Researcher: The binder covers a surface made mostly of loops, with a short helical stretch at one side, on a Cu-Zn superoxide dismutase from Mucoromycota.

The target: MTIEAICVLRDNKSNIQGKITFTQESEDAAVNVSAHLTGLAPGKHGFHIHEYGDNSNGCLSAGAHYNPHKKTHGCPTSLDRHVGDLGNIVADAEGVATLHHKDEHNLLKLIGPYSVIGRTIVVHKDEDDLGTGANEDSLKTGNAGDRLACGVIGISNPAK

The starting design, a 63-residue minibinder: QTEEEKLIEIVYESFEGSVEEYRNEAGLSPKEFEYILKQLKKEMEERISAIREHFEEKEKNKN

Computed backbone of the complex, before any changes:
């Protein structure tokens, strides 16, 4: 049974807009993540799932990276990373960024207690150093800096 | 304890936790666990090497 989730980013102040989709063919299958964003400065931007779908204080109330297994921050292909560690999305000269990620180690879930549904995607101002920055903030946030835009991950409407 | 040593310890502790978590994962065969352990060791060594290279470069750039 296929499960789909969606996050819509819409931020009038930064003009960052976009859509992130998550698909999972079955509970045991790897989650595929597809993202298309506009309005980003050219270059790499940290791109993460944060723990809470609470945007009552903008993106700050989303909390830290979703890290249910208490790991350090790493790159998206690492076996030892936050579940929310999706690395960088890269914007071109026109501010358009796309990402396609197959979560081959099956850390992302759309079903069960570790599901990412109801949590928050955040796109950051700065590049995620993927845990290699040799300071404590690298092991927590990747030194990705300010939160530019965010949105809650919801269940997709199959009839849309 | 130097800043470098502190960071290496944090990385090591995180990876030790990952090893224990996969050791206890249901449905994982001994051969599958051996493969995961090898991959975790490789990743940990790469992370530690990057930290050491950073502090080695930082020392060269003093003065």
């Amino acid at each position: 049974m296929t499960i789909e989730a969606i996050c819509v980013l819409r931020d009038n102040k930064s003009n960052i807009q976009g859509k992130i989709t998550f698909t999972q063919e079955s509970e045991d299958a790897a989650v595929n993540v597809s993202a298309h964003l506009t309005g980003l400065a050219p270059g790499k931007h940290g791109f993460h799932i944060h723990e809470y779908g609470d945007n009552s204080n903008g993106c700050l109330s989303a909390g830290a990276h979703y890290n249910p297994h208490k790991k350090t921050h790493g790159c998206p292909t690492s076996l030892d990373r936050h579940v929310g560690d999706l690395g960088n999305i890269v914007a071109d000269a026109e501010g358009v960024a796309t990402l396609h990620h197959k979560d081959e180690h099956n850390l992302l879930k759309l079903i069960g207690p570790y599901s990412v549904i109801g949590r928050t995607i955040v796109v950051h101002k700065d590049e995620d150093d993927l845990g290699t920055g040799a300071n404590e903030d690298s092991l927590k946030t990747g030194n990705a800096g300010d939160r530019l835009a965010c949105g809650v991950i919801g269940i997709s409407n199959p009839a849309k | 304890q130097t800043e470098e040593e502190k960071l290496i310890e944090i990385v090591y502790e995180s990876f030790e936790g990952s090893v224990e978590e996969y050791r206890n994962e249901a449905g994982l065969s001994p051969k599958e666990f051996e493969y995961i352990l090898k991959q975790l060791k490789k990743e940990m060594e790469e992370r530690i090497s990057a930290i050491r290279e950073h502090f080695e470069e930082k020392e060269k750039n003093k003065n």

How do they meet?

Modeller: Every structure, and every gain, loss or neutral effect, is a computational estimate rather than a measurement. The binder's first helix runs from target residues A134 to L139 across to K71, T72 and D80. Its second helix touches target T72, H73, S78, L79 and A134.

Researcher: Would L7Q/I10V, both in the first helix, likely compromise the binder's hold?

Modeller: Yes, the predicted hold weakens. Binder L7 lies against target A134, N135 and E136, whereas Q7 touches L139 and hydrogen-bonds to the backbone of G133 and N135. The smaller V10 still reaches L139. Reduced nonpolar contact may outweigh the new bonds, but either substitution could be responsible.

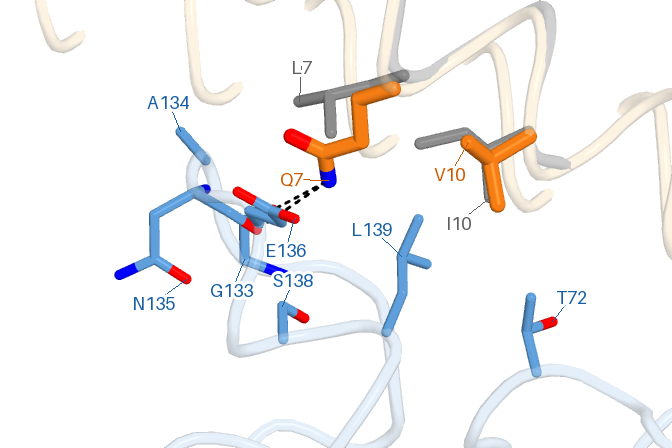
L7Q/I10V near target A134, N135, E136 and L139, with old side chains gray, new ones orange and target residues blue. The close-ups each come from a single predicted structure, whose polar contacts are dashed; the text counts only contacts that most of the models share.

Researcher: Is the L7F/S18D mutant worse at binding than the parent sequence?

Modeller: Yes, it is predicted to be far worse, with no reliable bound arrangement. Binder S18, further along the first helix, hydrogen-bonds to target K71 and D80. An aspartate there might repel D80, or phenylalanine might crowd the space L7 fills.

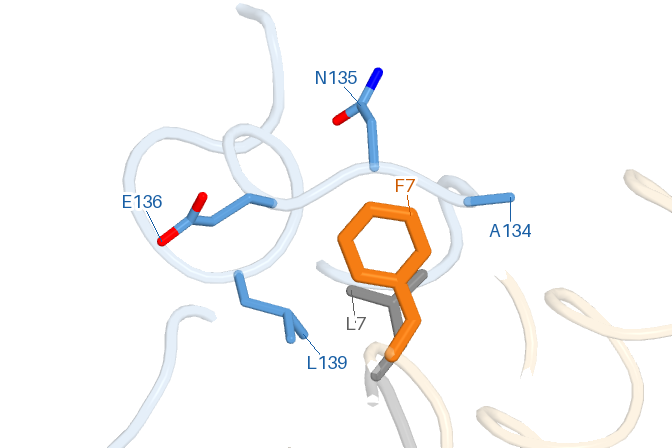
L7F beside target A134, N135, E136 and L139.

Researcher: True or false: I10M makes the binder weaker.

Modeller: False, the modelled binding becomes much stronger. Binder I10 rests on target L139, while M10 reaches E136 as well, and binder L7 also gains contact with L139. The longer, flexible side chain probably covers this patch better. This mutant becomes the parent sequence.

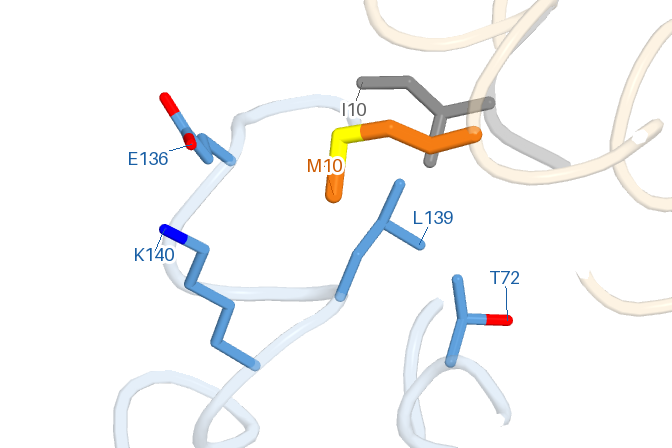
I10M with target E136, L139 and K140.

Researcher: Does S14T/R47Y leave binding unchanged?

Modeller: No, predicted binding drops sharply, and the binder cannot be placed with confidence. Its S14, midway along the first helix, hydrogen-bonds to target D80 and the T72 backbone, where threonine's extra methyl may not fit. Its R47, on the second helix, only grazes the T72 to G74 loop here, but a rigid ring could clash there.

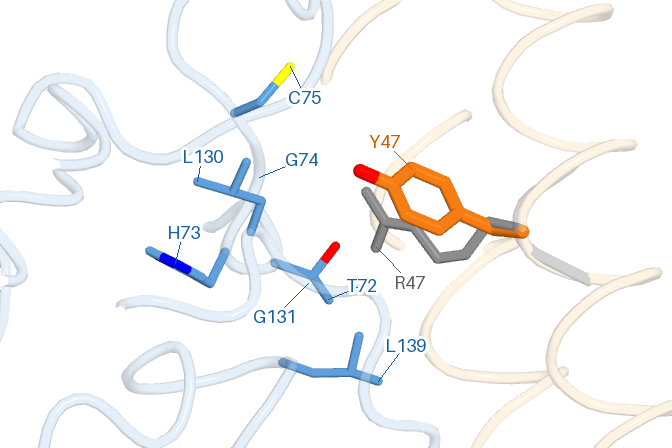
R47Y overlaid on the parent's pose, near target T72, H73 and G74.

Researcher: Consider L7Q/F15Y, in the first helix. Does it raise, lower or preserve binding?

Modeller: It lowers computed binding substantially. Binder L7 spans target A134, N135, E136 and L139, but Q7 touches only N135. Y15 keeps the backbone hydrogen bond to target D80 but loses F15's packing against it, and binder S18 loses its bond to D80. Both regions appear to loosen.

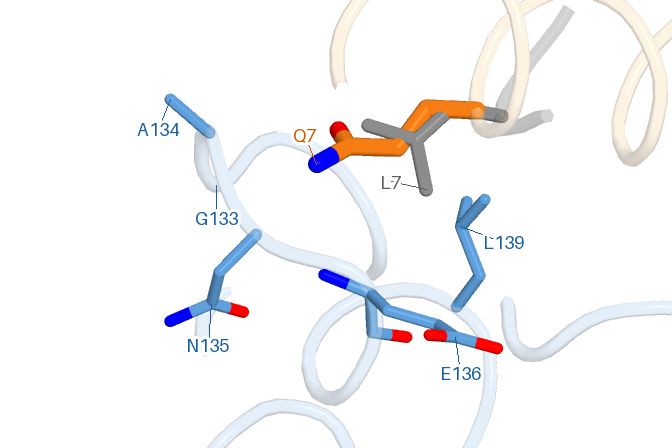
L7Q beside target A134, N135, E136 and L139.

Researcher: Is E21H/E34K likely to make the binder stickier?

Modeller: Yes, likely stickier. Late in the first helix, binder E21 touches target H69 and forms a salt bridge with K71. H21 hydrogen-bonds to both and lies against them and L107, so a polar ring seems to suit this site. Binder position 34, on the second helix, makes no lasting contact either way, though its effect is not isolated. Both substitutions join the parent sequence.

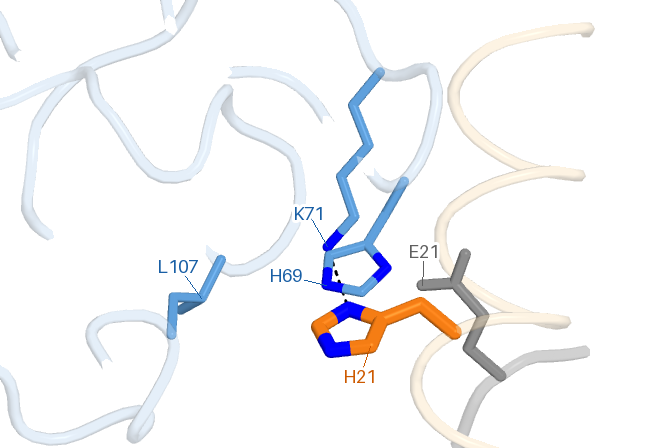
E21H among target H69, K71 and L107.

Researcher: Would S14D/L40F likely compromise the hold?

Modeller: Yes, severely in the prediction, which finds no dependable pose. Binder S14 hydrogen-bonds to target T72 and D80, so aspartate would bring like charges together. Binder L40, on the second helix, rests on target L79 and D80, where phenylalanine may be too bulky.

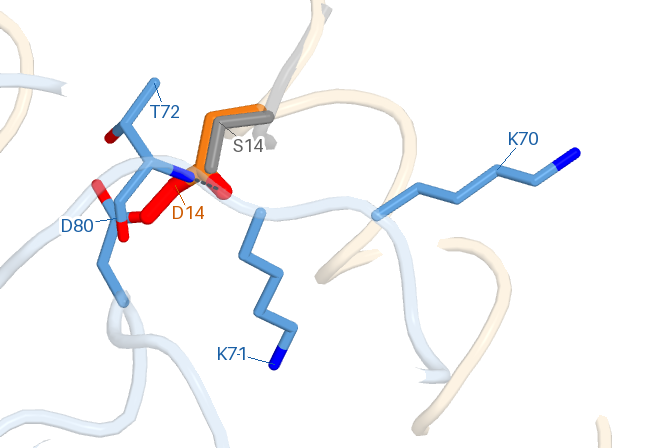
S14D near target K71, T72 and D80.

Researcher: Is S14A/E43Q worse at binding than the parent sequence?

Modeller: Yes, computed binding is much worse. Binder A14 still touches target T72 but makes none of serine's hydrogen bonds. On the second helix, Q43 keeps E43's bond to the target D80 backbone and gains one to S78, but loses contact with L79. I suspect the missing hydroxyl, although this mutant cannot separate the causes.

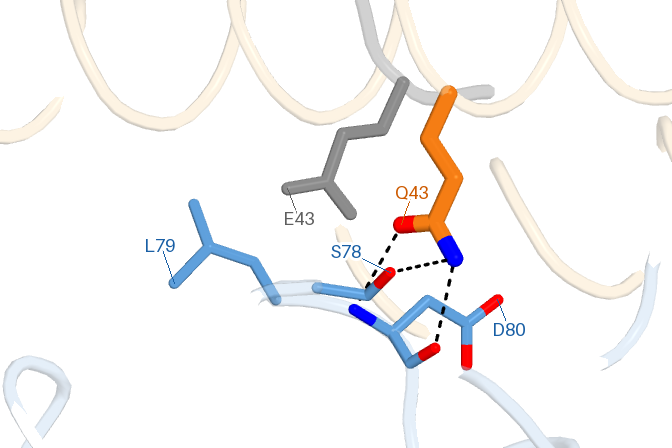
E43Q against target S78, L79 and D80.

Researcher: True or false: H21K/R47E makes the binder weaker.

Modeller: True, it is predicted to be far weaker, with no trustworthy placement. Lysine would put a positive charge beside target K71. Binder R47 now hydrogen-bonds to target T72 and the H73 backbone and touches L139, and glutamate is shorter and cannot donate such bonds.

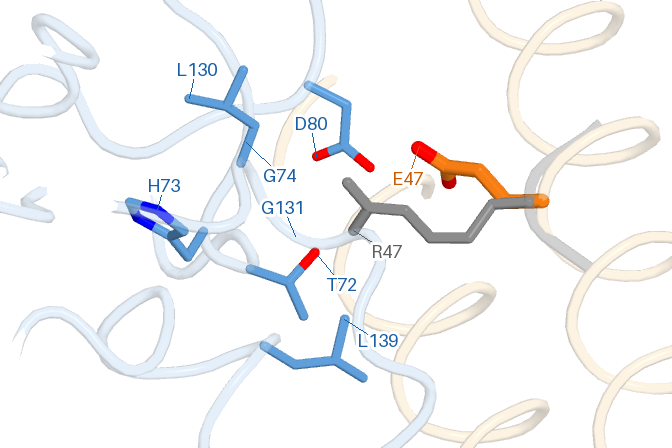
R47E overlaid on the parent's pose, near target T72, H73 and L139.

Researcher: Does L7N/E13L leave binding unchanged?

Modeller: No, modelled binding goes down. Binder N7 keeps only target L139 from leucine's contacts, and the neighboring salt bridge from binder K6 to target E136 disappears. Position 13, also in the first helix, merely brushes target K70 before and after, so position 7 is the likelier cause.

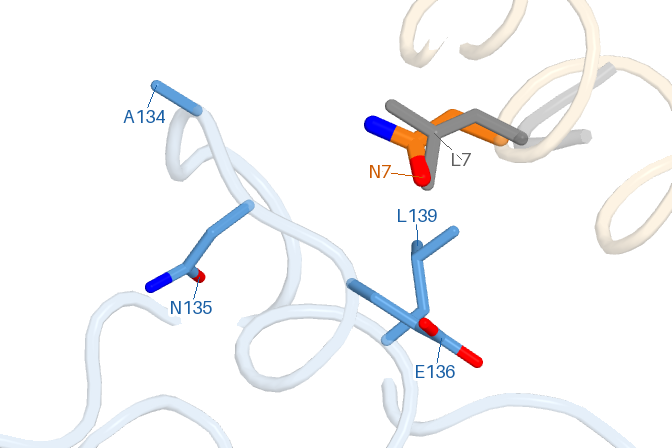
L7N beside target A134, N135, E136 and L139.

Researcher: Consider K6I/R47L. Does it raise, lower or preserve binding?

Modeller: It greatly lowers predicted binding, leaving the pose uncertain. Isoleucine cannot form binder K6's salt bridge with target E136, and leucine cannot make R47's hydrogen bonds to target T72 and H73. Either loss could matter.

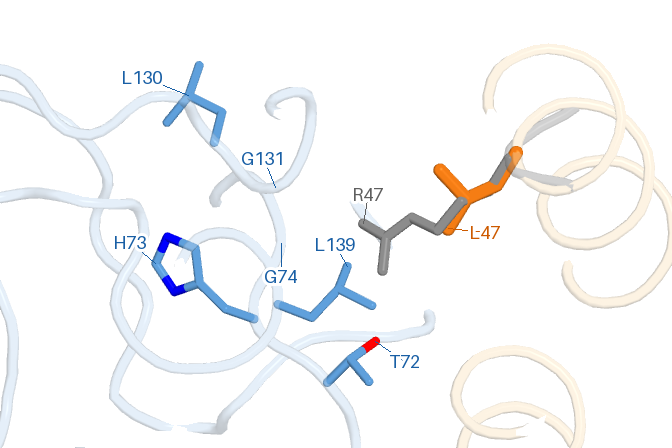
R47L overlaid on the parent's pose, near target T72, H73 and L139.

Researcher: Is H21S likely to make the binder stickier?

Modeller: No, likely much less sticky. Binder S21 still touches target H69 and hydrogen-bonds to K71, but loses the bond to H69 and the packing on K71 and L107. This lone substitution shows that position 21 matters, probably because the ring supplies both surface and polar atoms.

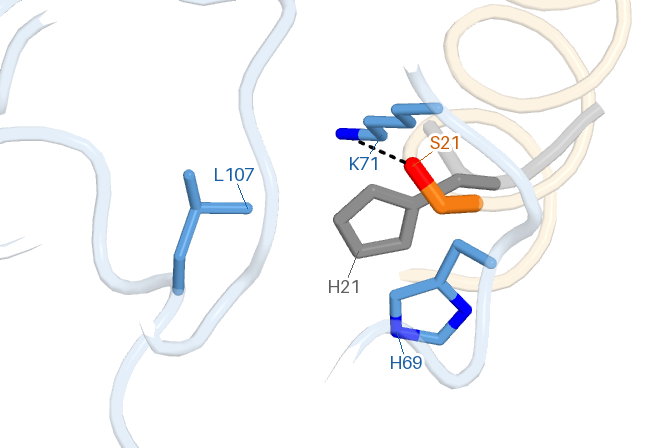
H21S among target H69, K71 and L107.

Researcher: Would M10N/H21S likely compromise the hold?

Modeller: Yes, the expected hold is far weaker, and no convincing complex emerges. H21S is already costly alone. A short, polar asparagine probably also gives up binder M10's packing across target E136, L139 and K140.

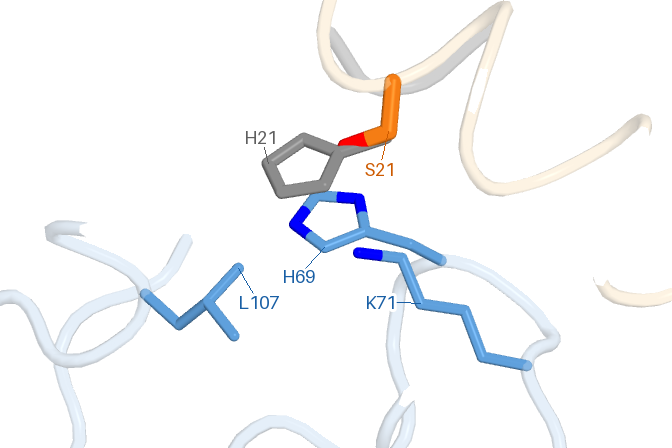
H21S near target H69, K71 and L107.

Researcher: Is H21W/H54W worse at binding than the parent sequence?

Modeller: Yes, far worse by prediction. Binder W21 keeps its contacts with target H69 and L107 but loses K71. Late in the second helix, W54 rests on target A134 just as H54 does. A ring alone may not suffice at position 21, though W54 could share the blame.

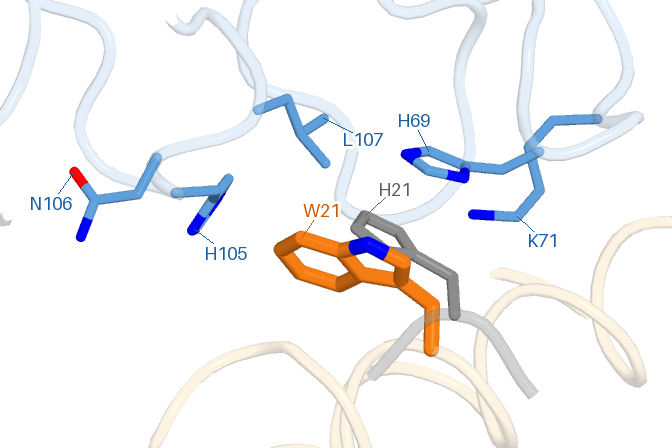
H21W with target H69, K71 and L107.

Researcher: True or false: M10I/H21E makes the binder weaker.

Modeller: True, modelled binding is much weaker with these starting residues restored. Binder I10 touches only target L139. E21 regains its salt bridge with target K71, but lacks histidine's bond to H69 and its broader packing. The charge pair apparently cannot make up for the combined losses.

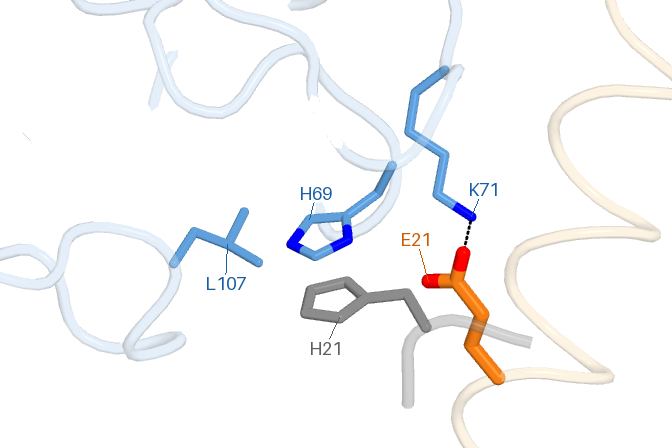
H21E beside target H69, K71 and L107.

Researcher: Does F15R/E25K leave binding unchanged?

Modeller: Yes, essentially unchanged in the prediction. Binder F15 now scarcely meets target D80, and R15 bonds to it only through the backbone. In the binder's connecting loop, E25 forms a salt bridge with target K109, whereas K25 sits near that like charge and hydrogen-bonds to the H105 backbone. These changes may be minor or may cancel. The parent sequence stays.

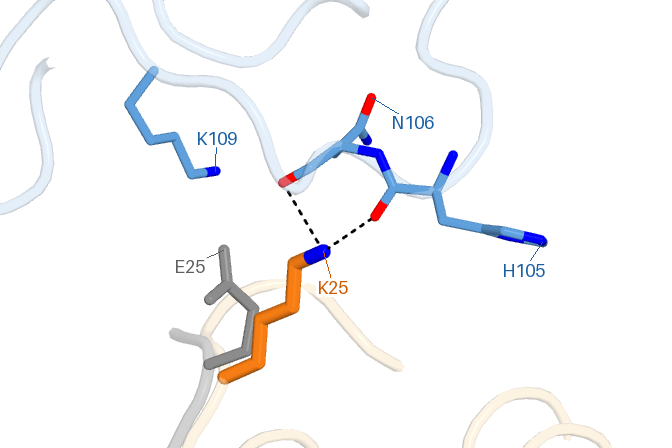
E25K near target H105, N106 and K109.

Researcher: Consider L7S/H54F. Does it raise, lower or preserve binding?

Modeller: It lowers computed binding. Binder S7 trades leucine's broad packing for a hydrogen bond to the target A134 backbone, while F54 keeps the contact with A134. That again suggests a preference for leucine at position 7, without isolating it.

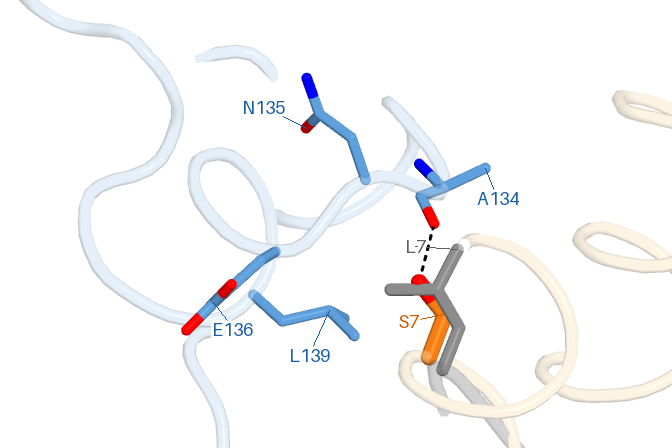
L7S beside target A134, N135, E136 and L139.

Researcher: Is E25F likely to make the binder stickier?

Modeller: No, it likely stays about the same. Binder F25 loses the salt bridge with target K109 and finds no stable partner. That bridge seems dispensable, perhaps because water competes for charges at the interface's edge. The substitution is not kept.

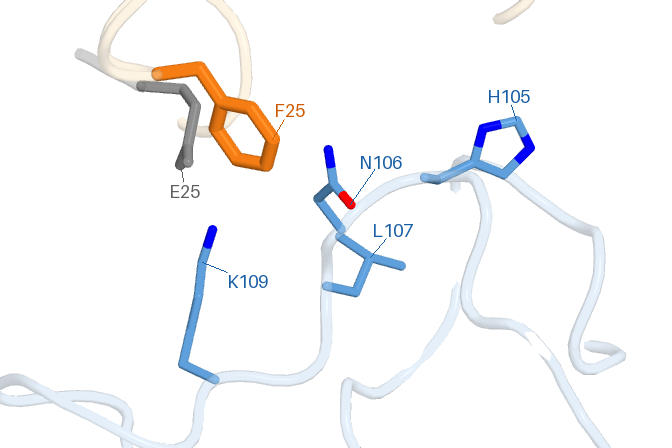
E25F near target H105, L107 and K109.

Researcher: Would G17N/Y35R likely compromise the hold?

Modeller: Unlikely; the predicted hold tightens. In the first helix, binder G17 hardly reaches target H69 and K70, while N17 lies against K70 and hydrogen-bonds to its backbone. Position 35, on the second helix, has no persistent target contact before or after. N17 is the more plausible contributor, but it is not isolated, and both substitutions are kept.

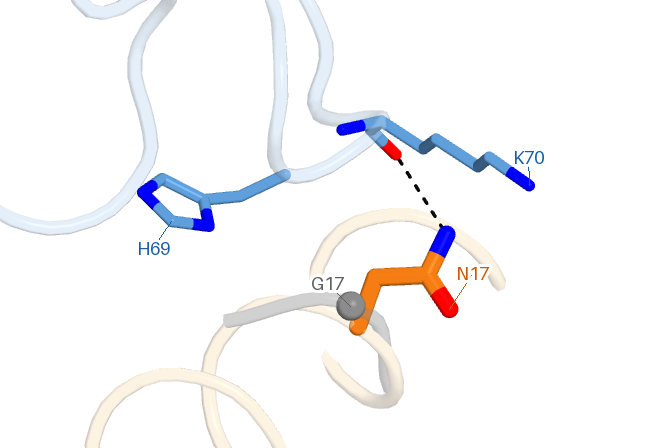
G17N beside target H69 and K70.

Researcher: Which design comes out best overall?

Modeller: The one carrying I10M/G17N/E21H/E34K/Y35R. It is predicted to bind far better than the start, with a confidently modelled interface.

Its sequence: QTEEEKLIEMVYESFENSVEHYRNEAGLSPKEFKRILKQLKKEMEERISAIREHFEEKEKNKN

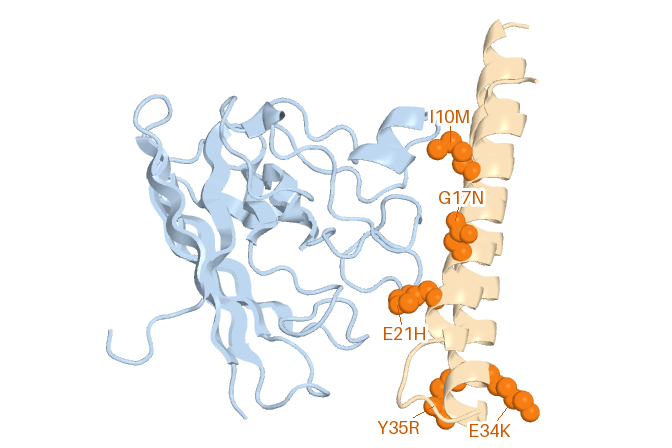
The final complex, with the target pale blue, the binder pale orange and side chains that differ from the start as orange spheres.

Researcher: What does this target want from a binder?

Modeller: The predictions favor flexible, nonpolar side chains over target A134 to K140, with leucine at binder position 7 and methionine at 10, alongside K6 pairing with target E136. Along target H69 to H73 and D80, they favor well-fitted hydrogen-bonding groups: serines at binder 14 and 18, histidine at 21, arginine at 47 and probably asparagine at 17. Binder L40 and E43 cover target S78 to D80, while position 25 looks tolerant.

The evidence is clearest for M10 and H21, since single substitutions probe those positions. The other preferences rest on paired changes and modelled contacts. With that caution, the predictions favor avoiding polar or aromatic replacements for binder L7, acidic residues at 14 or 18 facing target D80, and the loss of S14, H21 or R47.